Researcher: The target is the autoproteolytic subunit of translesion error-prone DNA polymerase V from Oxalobacter, or possibly one domain of it.

Target sequence: MATVFPLPHTDSANSRIDLNDIFNIHKPSCFLLRVKGESMTGIGIFEGDTVVVDRSIPPRNSHIVVAAVNGRFLIRRLQKNRTTVRLLPENPAYRAIEPAQGEEMQVWGVVTACLKKLL

Starting antibody Fv, numbered sequentially along its heavy (H:) and light (L:) chains: VH: EVQLVESGGGLVQPGGSLRLSCAASGFTVSSFSIHWVRQAPGKGLEWVGALWTSGSTDYNSNLKSRFTISRDTSKNTVYLQMNSLRAEDTAVYYCARRADKFEILIFKYWGQGTLVTVSS VL: DIQMTQSPSSLSASVGDRVTITCRASESISIFLSWYQQKPGKAPKLLIYNADTLQSGVPSRFSGSGSGTDFTLTISSLQPEDFATYYCKQAIELPFTFGQGTKVEIK

Modeller: All structures and binding outcomes here are computed predictions, not measurements.

Researcher: The first trial takes the starting design as parent and changes H:Asp100 to Tyr and L:Ile31 to Pro. What is the expected outcome?

Modeller: Binding is likely impaired. Neither side chain at H:100 steadily contacts the target, and proline in CDR-L1 still rests against target Phe31 and Trp108, as isoleucine does. The contacts don't explain the loss.

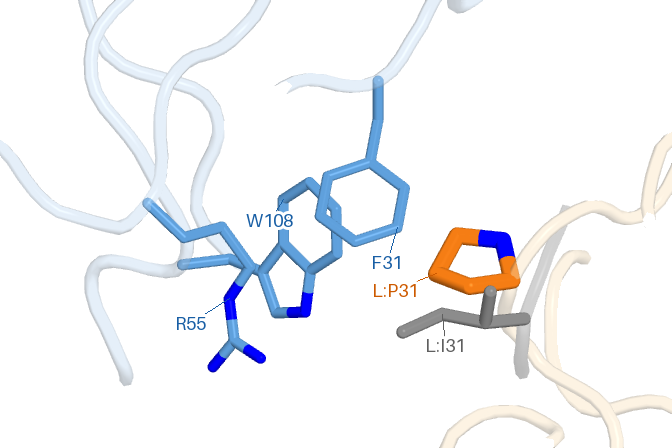
L:Ile31 to Pro near Phe31, Arg55 and Trp108, with the old side chain gray, the new one orange and target residues blue. In every panel, a dashed line is a polar contact in that particular model; the description keeps to bonds found in a majority of the models.

Researcher: If H:Ile104 to Ala and L:Phe32 to Ser were the only differences from the parent, would binding stay the same?

Modeller: No, it is predicted to fall sharply, with no reliable placement on the target. In the parent, H:Ile104 in CDR-H3 lies against target Ala68 and Glu104, and L:Phe32 against target Phe73 and Trp108. Both replacements remove hydrophobic surface, which probably leaves these patches poorly covered.

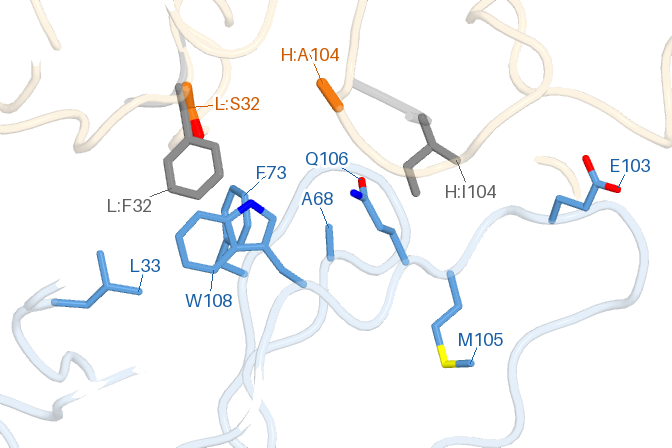
H:Ile104 to Ala and L:Phe32 to Ser, overlaid on the parent's pose near target Ala68, Phe73 and Trp108.

Researcher: Imagine H:Ser56 to Gly with H:Ile104 to Val. How would affinity compare?

Modeller: Predicted affinity is lower. Glycine gives up a faint CDR-H2 contact with target Asn70, and valine, a carbon shorter than isoleucine, no longer holds Ala68 or Glu104. New contacts, H:Ser54 with target Glu103 and H:Leu105 with target Gly71, apparently don't compensate.

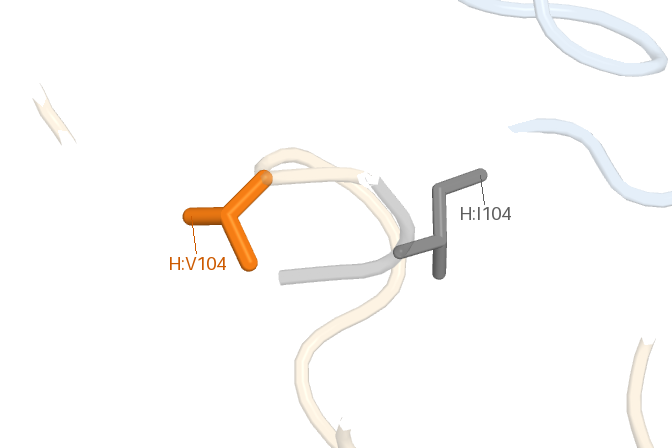
H:Ile104 to Val, with the parent overlaid on the new pose and no target residue close enough to draw.

Researcher: What is expected from H:Asp58 to Leu with L:Ser30 to Trp?

Modeller: Binding is likely much impaired, and the docking is uncertain. Leucine cannot reproduce the salt bridge from H:Asp58 to target Arg72. L:Ser30 only grazes target Phe31 and Leu33, but tryptophan may be too large there. Either could be responsible.

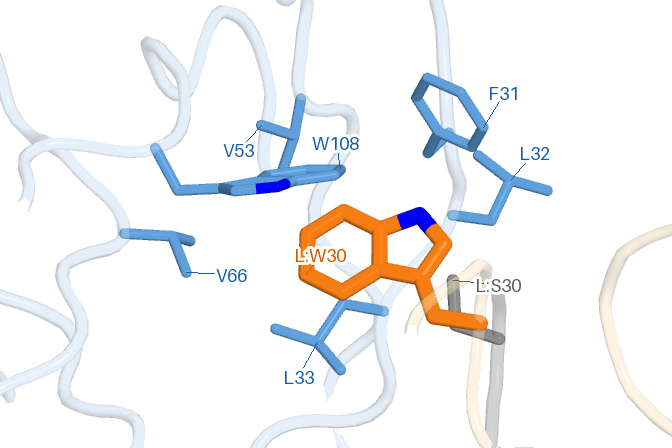
L:Ser30 to Trp near target Phe31, Leu32, Leu33 and Trp108.

Researcher: Would binding be unchanged with H:Lys101 to Gly and L:Leu94 to Val?

Modeller: No, a large decrease is predicted, with no dependable binding geometry. L:Leu94 in CDR-L3 leans on target Arg72, which the shorter valine may not reach. H:Lys101 has no lasting target contact, though glycine could loosen CDR-H3.

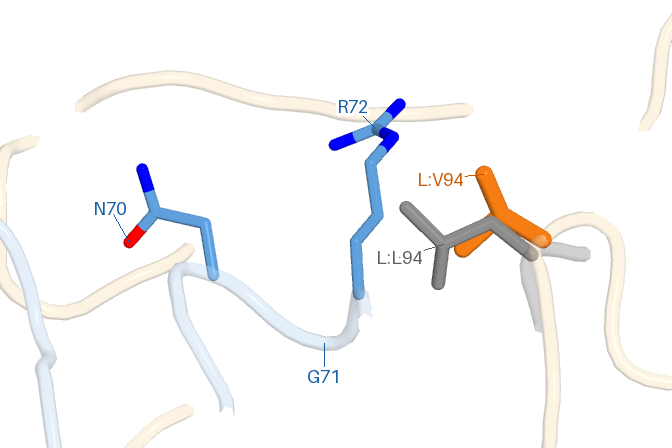
L:Leu94 to Val near target Asn70, Gly71 and Arg72.

Researcher: Picture a version with H:Ile104 to Gly and L:Ala91 to Pro. How does it compare?

Modeller: Its expected affinity is far lower, and its position is unresolved. Glycine removes the side chain that meets target Ala68 and Glu104. L:Ala91 just brushes target Phe73, and proline could distort its loop. Each shortening of H:Ile104 fares poorly, but always alongside another replacement.

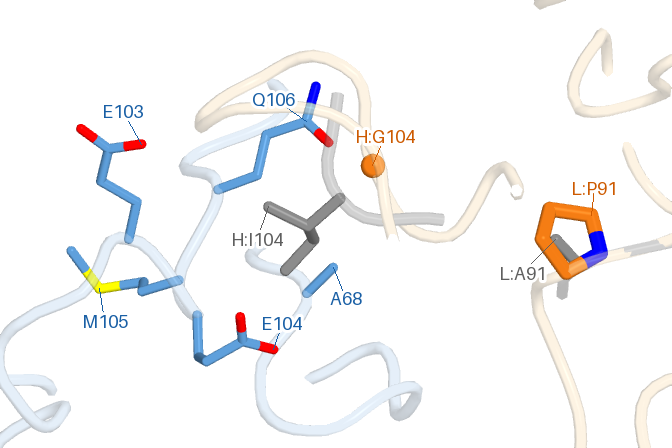
H:Ile104 to Gly and L:Ala91 to Pro, overlaid on the parent's pose near target Ala68, Glu104 and Gln106.

Researcher: What is the forecast for H:Thr53 to Ile and L:Leu94 to Thr?

Modeller: Binding is likely far weaker, with no trustworthy complex. H:Thr53 sits against target Glu104, and isoleucine takes away a hydroxyl in polar surroundings. Threonine at L:94, like valine, is short and branches near the backbone, so it may cover target Arg72 poorly.

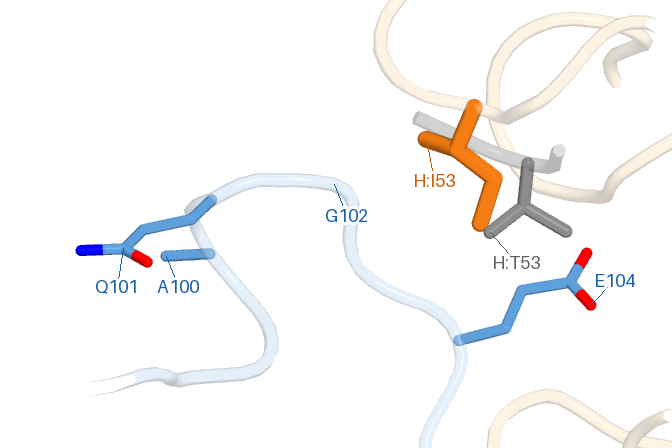
H:Thr53 to Ile near target Gln101, Gly102 and Glu104.

Researcher: With only H:Ser33 to Asn and L:Ile92 to Asn, would binding hold steady?

Modeller: No, it is predicted to drop steeply, leaving the pose in doubt. H:Ser33 in CDR-H1 hydrogen-bonds to target Glu104 through backbone and side chain, an arrangement the larger asparagine may disturb. At L:92, a polar amide replaces a hydrocarbon that rests on target Phe73.

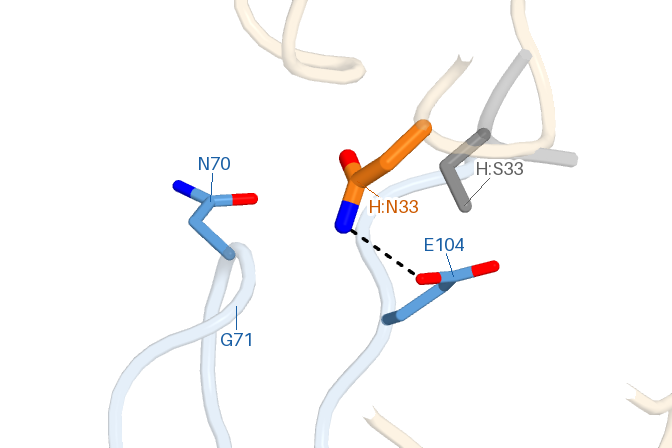
H:Ser33 to Asn near target Asn70, Gly71 and Glu104.

Researcher: Suppose we change L:Glu27 to Tyr and L:Ile31 to Gly. Where does affinity stand?

Modeller: Much lower in the prediction, which settles on no convincing orientation. Tyrosine lacks the charge for the salt bridge from L:Glu27 to target Lys36, and glycine has no side chain to cover target Phe31 and Trp108. Both losses could contribute.

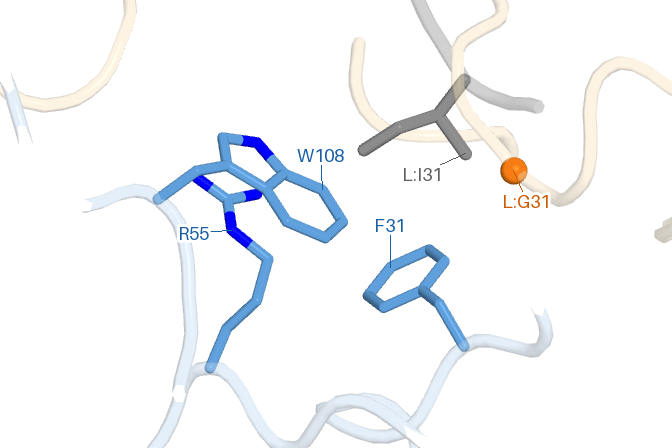
L:Ile31 to Gly near target Phe31, Arg55 and Trp108.

Researcher: What should we expect of H:Trp52 to Thr and H:Leu105 to Trp?

Modeller: Binding is likely badly impaired, and the complex is ill-defined. The broad ring of H:Trp52 covers target Asn70 and Gly71, which threonine could hardly match. H:Leu105 fits against target Phe73, where tryptophan might be crowded.

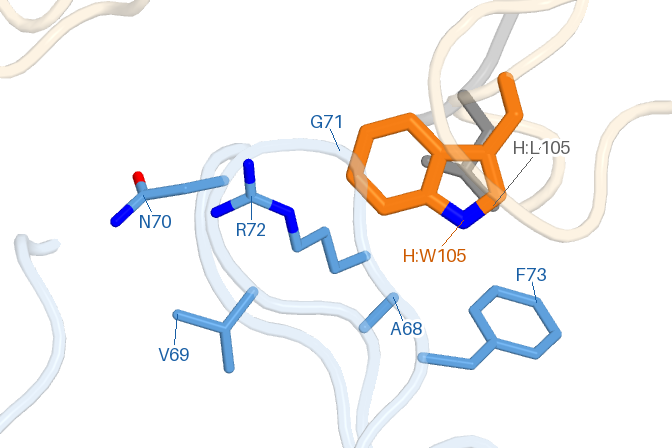
H:Leu105 to Trp near target Ala68, Gly71, Arg72 and Phe73.

Researcher: Would H:Ser31 to Ala and H:Glu103 to Lys leave binding as it is?

Modeller: No, it is expected to decrease. H:31 stays clear of steady contact, while the hydrogen bond from H:Glu103 to target Gln106 fades to a light touch with lysine. Target Glu104 also loses its backbone bond from H:Ser33 and its contact with H:Ile104, although H:Leu105 gains target Gly71. The charge reversal may shift the loop.

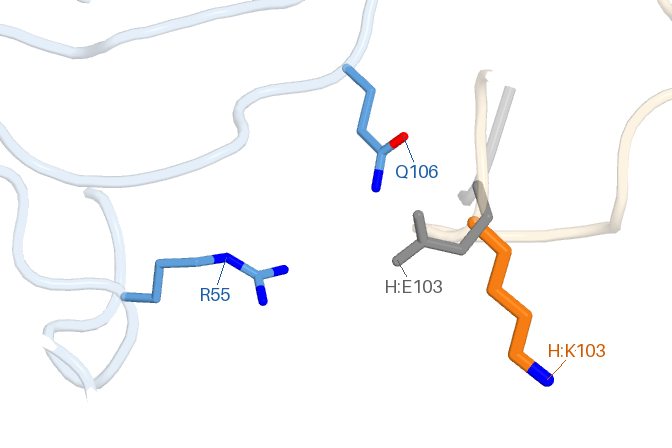
H:Glu103 to Lys near target Arg55 and Gln106.

Researcher: Imagine L:Phe32 to Trp together with L:Asn50 to Tyr. How would affinity compare?

Modeller: It is predicted to be far lower, with no credible docking. L:Phe32 already fits against target Phe73 and Trp108, while L:Asn50 in CDR-L2 skims target Arg55. Enlarging both may overfill the space. Neither the smaller nor the larger substitute for L:Phe32 is favored in these pairings.

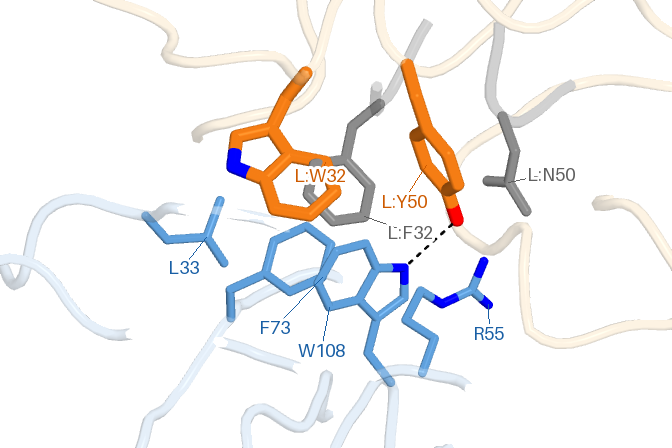
L:Phe32 to Trp and L:Asn50 to Tyr near target Leu33, Arg55, Phe73 and Trp108.

Researcher: What is the outlook for H:Ser54 to Asn and H:Ile106 to Gly?

Modeller: Binding is likely improved, and this becomes the parent. Asparagine keeps serine's faint contact with target Asn70 and adds one with Glu103. H:106 has no steady contact either way, but its surroundings change: H:Leu105 and L:Asn50 gain target Trp108, and L:Phe32 gains target Phe31. Meanwhile H:Ile104 releases Ala68 and Glu104, and L:Ile31 releases Trp108. Glycine may let CDR-H3 settle differently, though neither replacement can be credited alone.

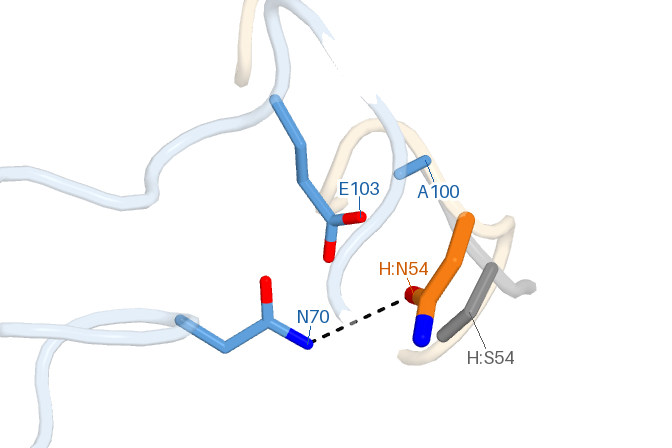
H:Ser54 to Asn near target Asn70, Ala100 and Glu103.

Researcher: If H:Phe102 to Gly and L:Phe96 to Trp were the only differences from this parent, would binding stay the same?

Modeller: No, it is predicted to increase, and both replacements carry into the new parent. H:Phe102 lies against target Gln106 and forms a backbone hydrogen bond to it, whereas glycine only grazes Gln106 and Trp108. Either ring at L:96 just brushes target Gly71. H:Thr53 gains contact with target Glu104, so the binder may seat better, but the local contacts don't explain the gain.

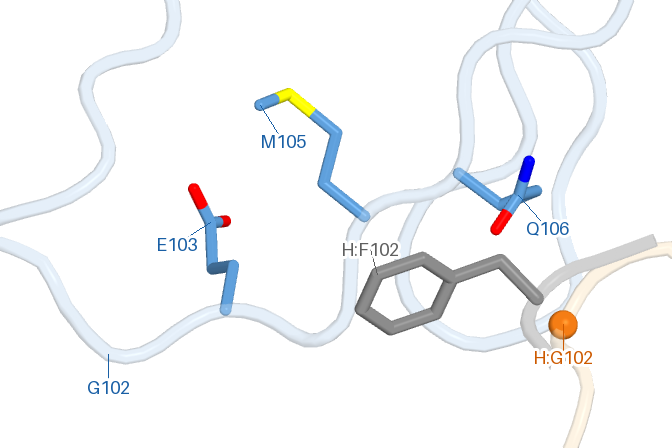
H:Phe102 to Gly near target Glu103, Met105 and Gln106.

Researcher: Consider a version with H:Thr53 to Tyr and H:Gly102 to Leu. How does its affinity compare?

Modeller: The modelled affinity is lower, despite added packing. Tyrosine spreads over target Gly102, Glu103 and Glu104, leucine meets Glu104 and Gln106, and H:Trp52 reaches Glu104. However, threonine's hydrogen bonds to the backbone of target Gly102 and Glu104 give way to bonding at Glu103, and H:Asn54 loses its contact with Glu103. This loop may prefer small, well-placed polar partners to bulk.

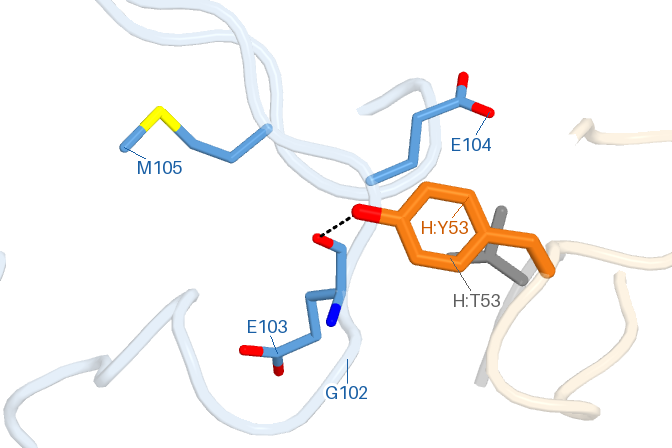
H:Thr53 to Tyr near target Gly102, Glu103 and Glu104.

Researcher: What is expected from H:Ser33 to Ala and H:Trp52 to Tyr?

Modeller: Binding is likely much weaker, with no secure placement. H:Ser33 bonds to target Glu104 through its backbone, which alanine retains, so any harm there may be indirect. Tyrosine, though aromatic, may cover target Asn70 and Gly71 less well than tryptophan.

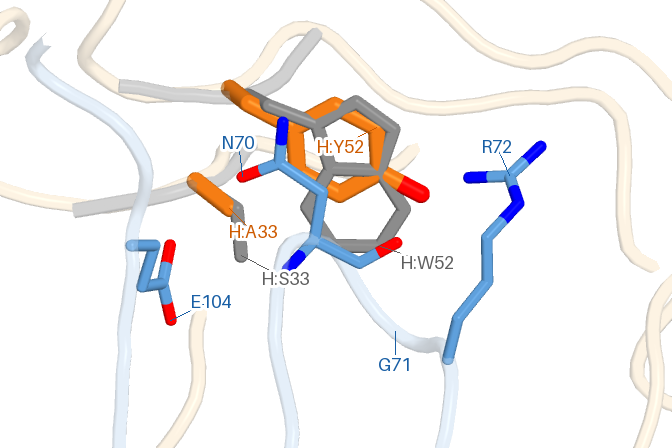
H:Ser33 to Ala and H:Trp52 to Tyr, overlaid on the parent's pose near target Asn70, Gly71 and Glu104.

Researcher: Which design is best overall?

Modeller: The one combining H:Ser54 to Asn, H:Ile106 to Gly, H:Phe102 to Gly and L:Phe96 to Trp. It is predicted to bind far better than the start, with a confidently modelled interface.

Final sequence: VH: EVQLVESGGGLVQPGGSLRLSCAASGFTVSSFSIHWVRQAPGKGLEWVGALWTNGSTDYNSNLKSRFTISRDTSKNTVYLQMNSLRAEDTAVYYCARRADKGEILGFKYWGQGTLVTVSS VL: DIQMTQSPSSLSASVGDRVTITCRASESISIFLSWYQQKPGKAPKLLIYNADTLQSGVPSRFSGSGSGTDFTLTISSLQPEDFATYYCKQAIELPWTFGQGTKVEIK

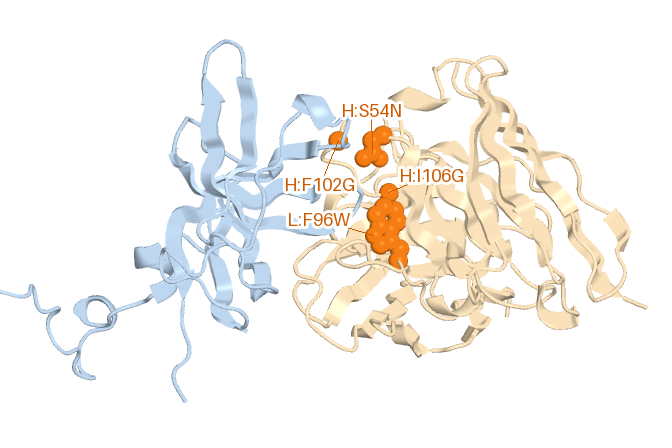
The final complex, with the target pale blue, the binder pale orange and side chains that differ from the start as orange spheres.

Researcher: What does this target want from a binder?

Modeller: The predictions favor hydrophobic side chains of the right size over target Phe31, Phe73 and Trp108. L:Phe32 spans that strand surface, supported by L:Ile31 and H:Leu105, with L:Asn50 and H:Glu103 also against Trp108. H:Trp52 supplies a broad ring over target Asn70 and Gly71.

Around these, they favor complementary charges: H:Asp58 for target Arg72, with L:Leu94 alongside; L:Glu27 and L:Glu93 for target Lys36; and H:Arg98 for target Glu104. Small polar residues provide hydrogen bonds, H:Ser33, H:Thr53 and H:Asn54 to the target loop from Gly102 to Glu104, H:Ser56 to target Asn70, and L:Ser30 to the backbone of target Leu32.

They disfavor removing those salt bridges, shrinking H:Trp52, H:Ile104 or L:Leu94, resizing L:Phe32, and adding bulk at H:53 or L:30. Glycine is favored at H:102 and H:106, but not generally. Because every trial pairs two replacements, each single-position preference remains an inference.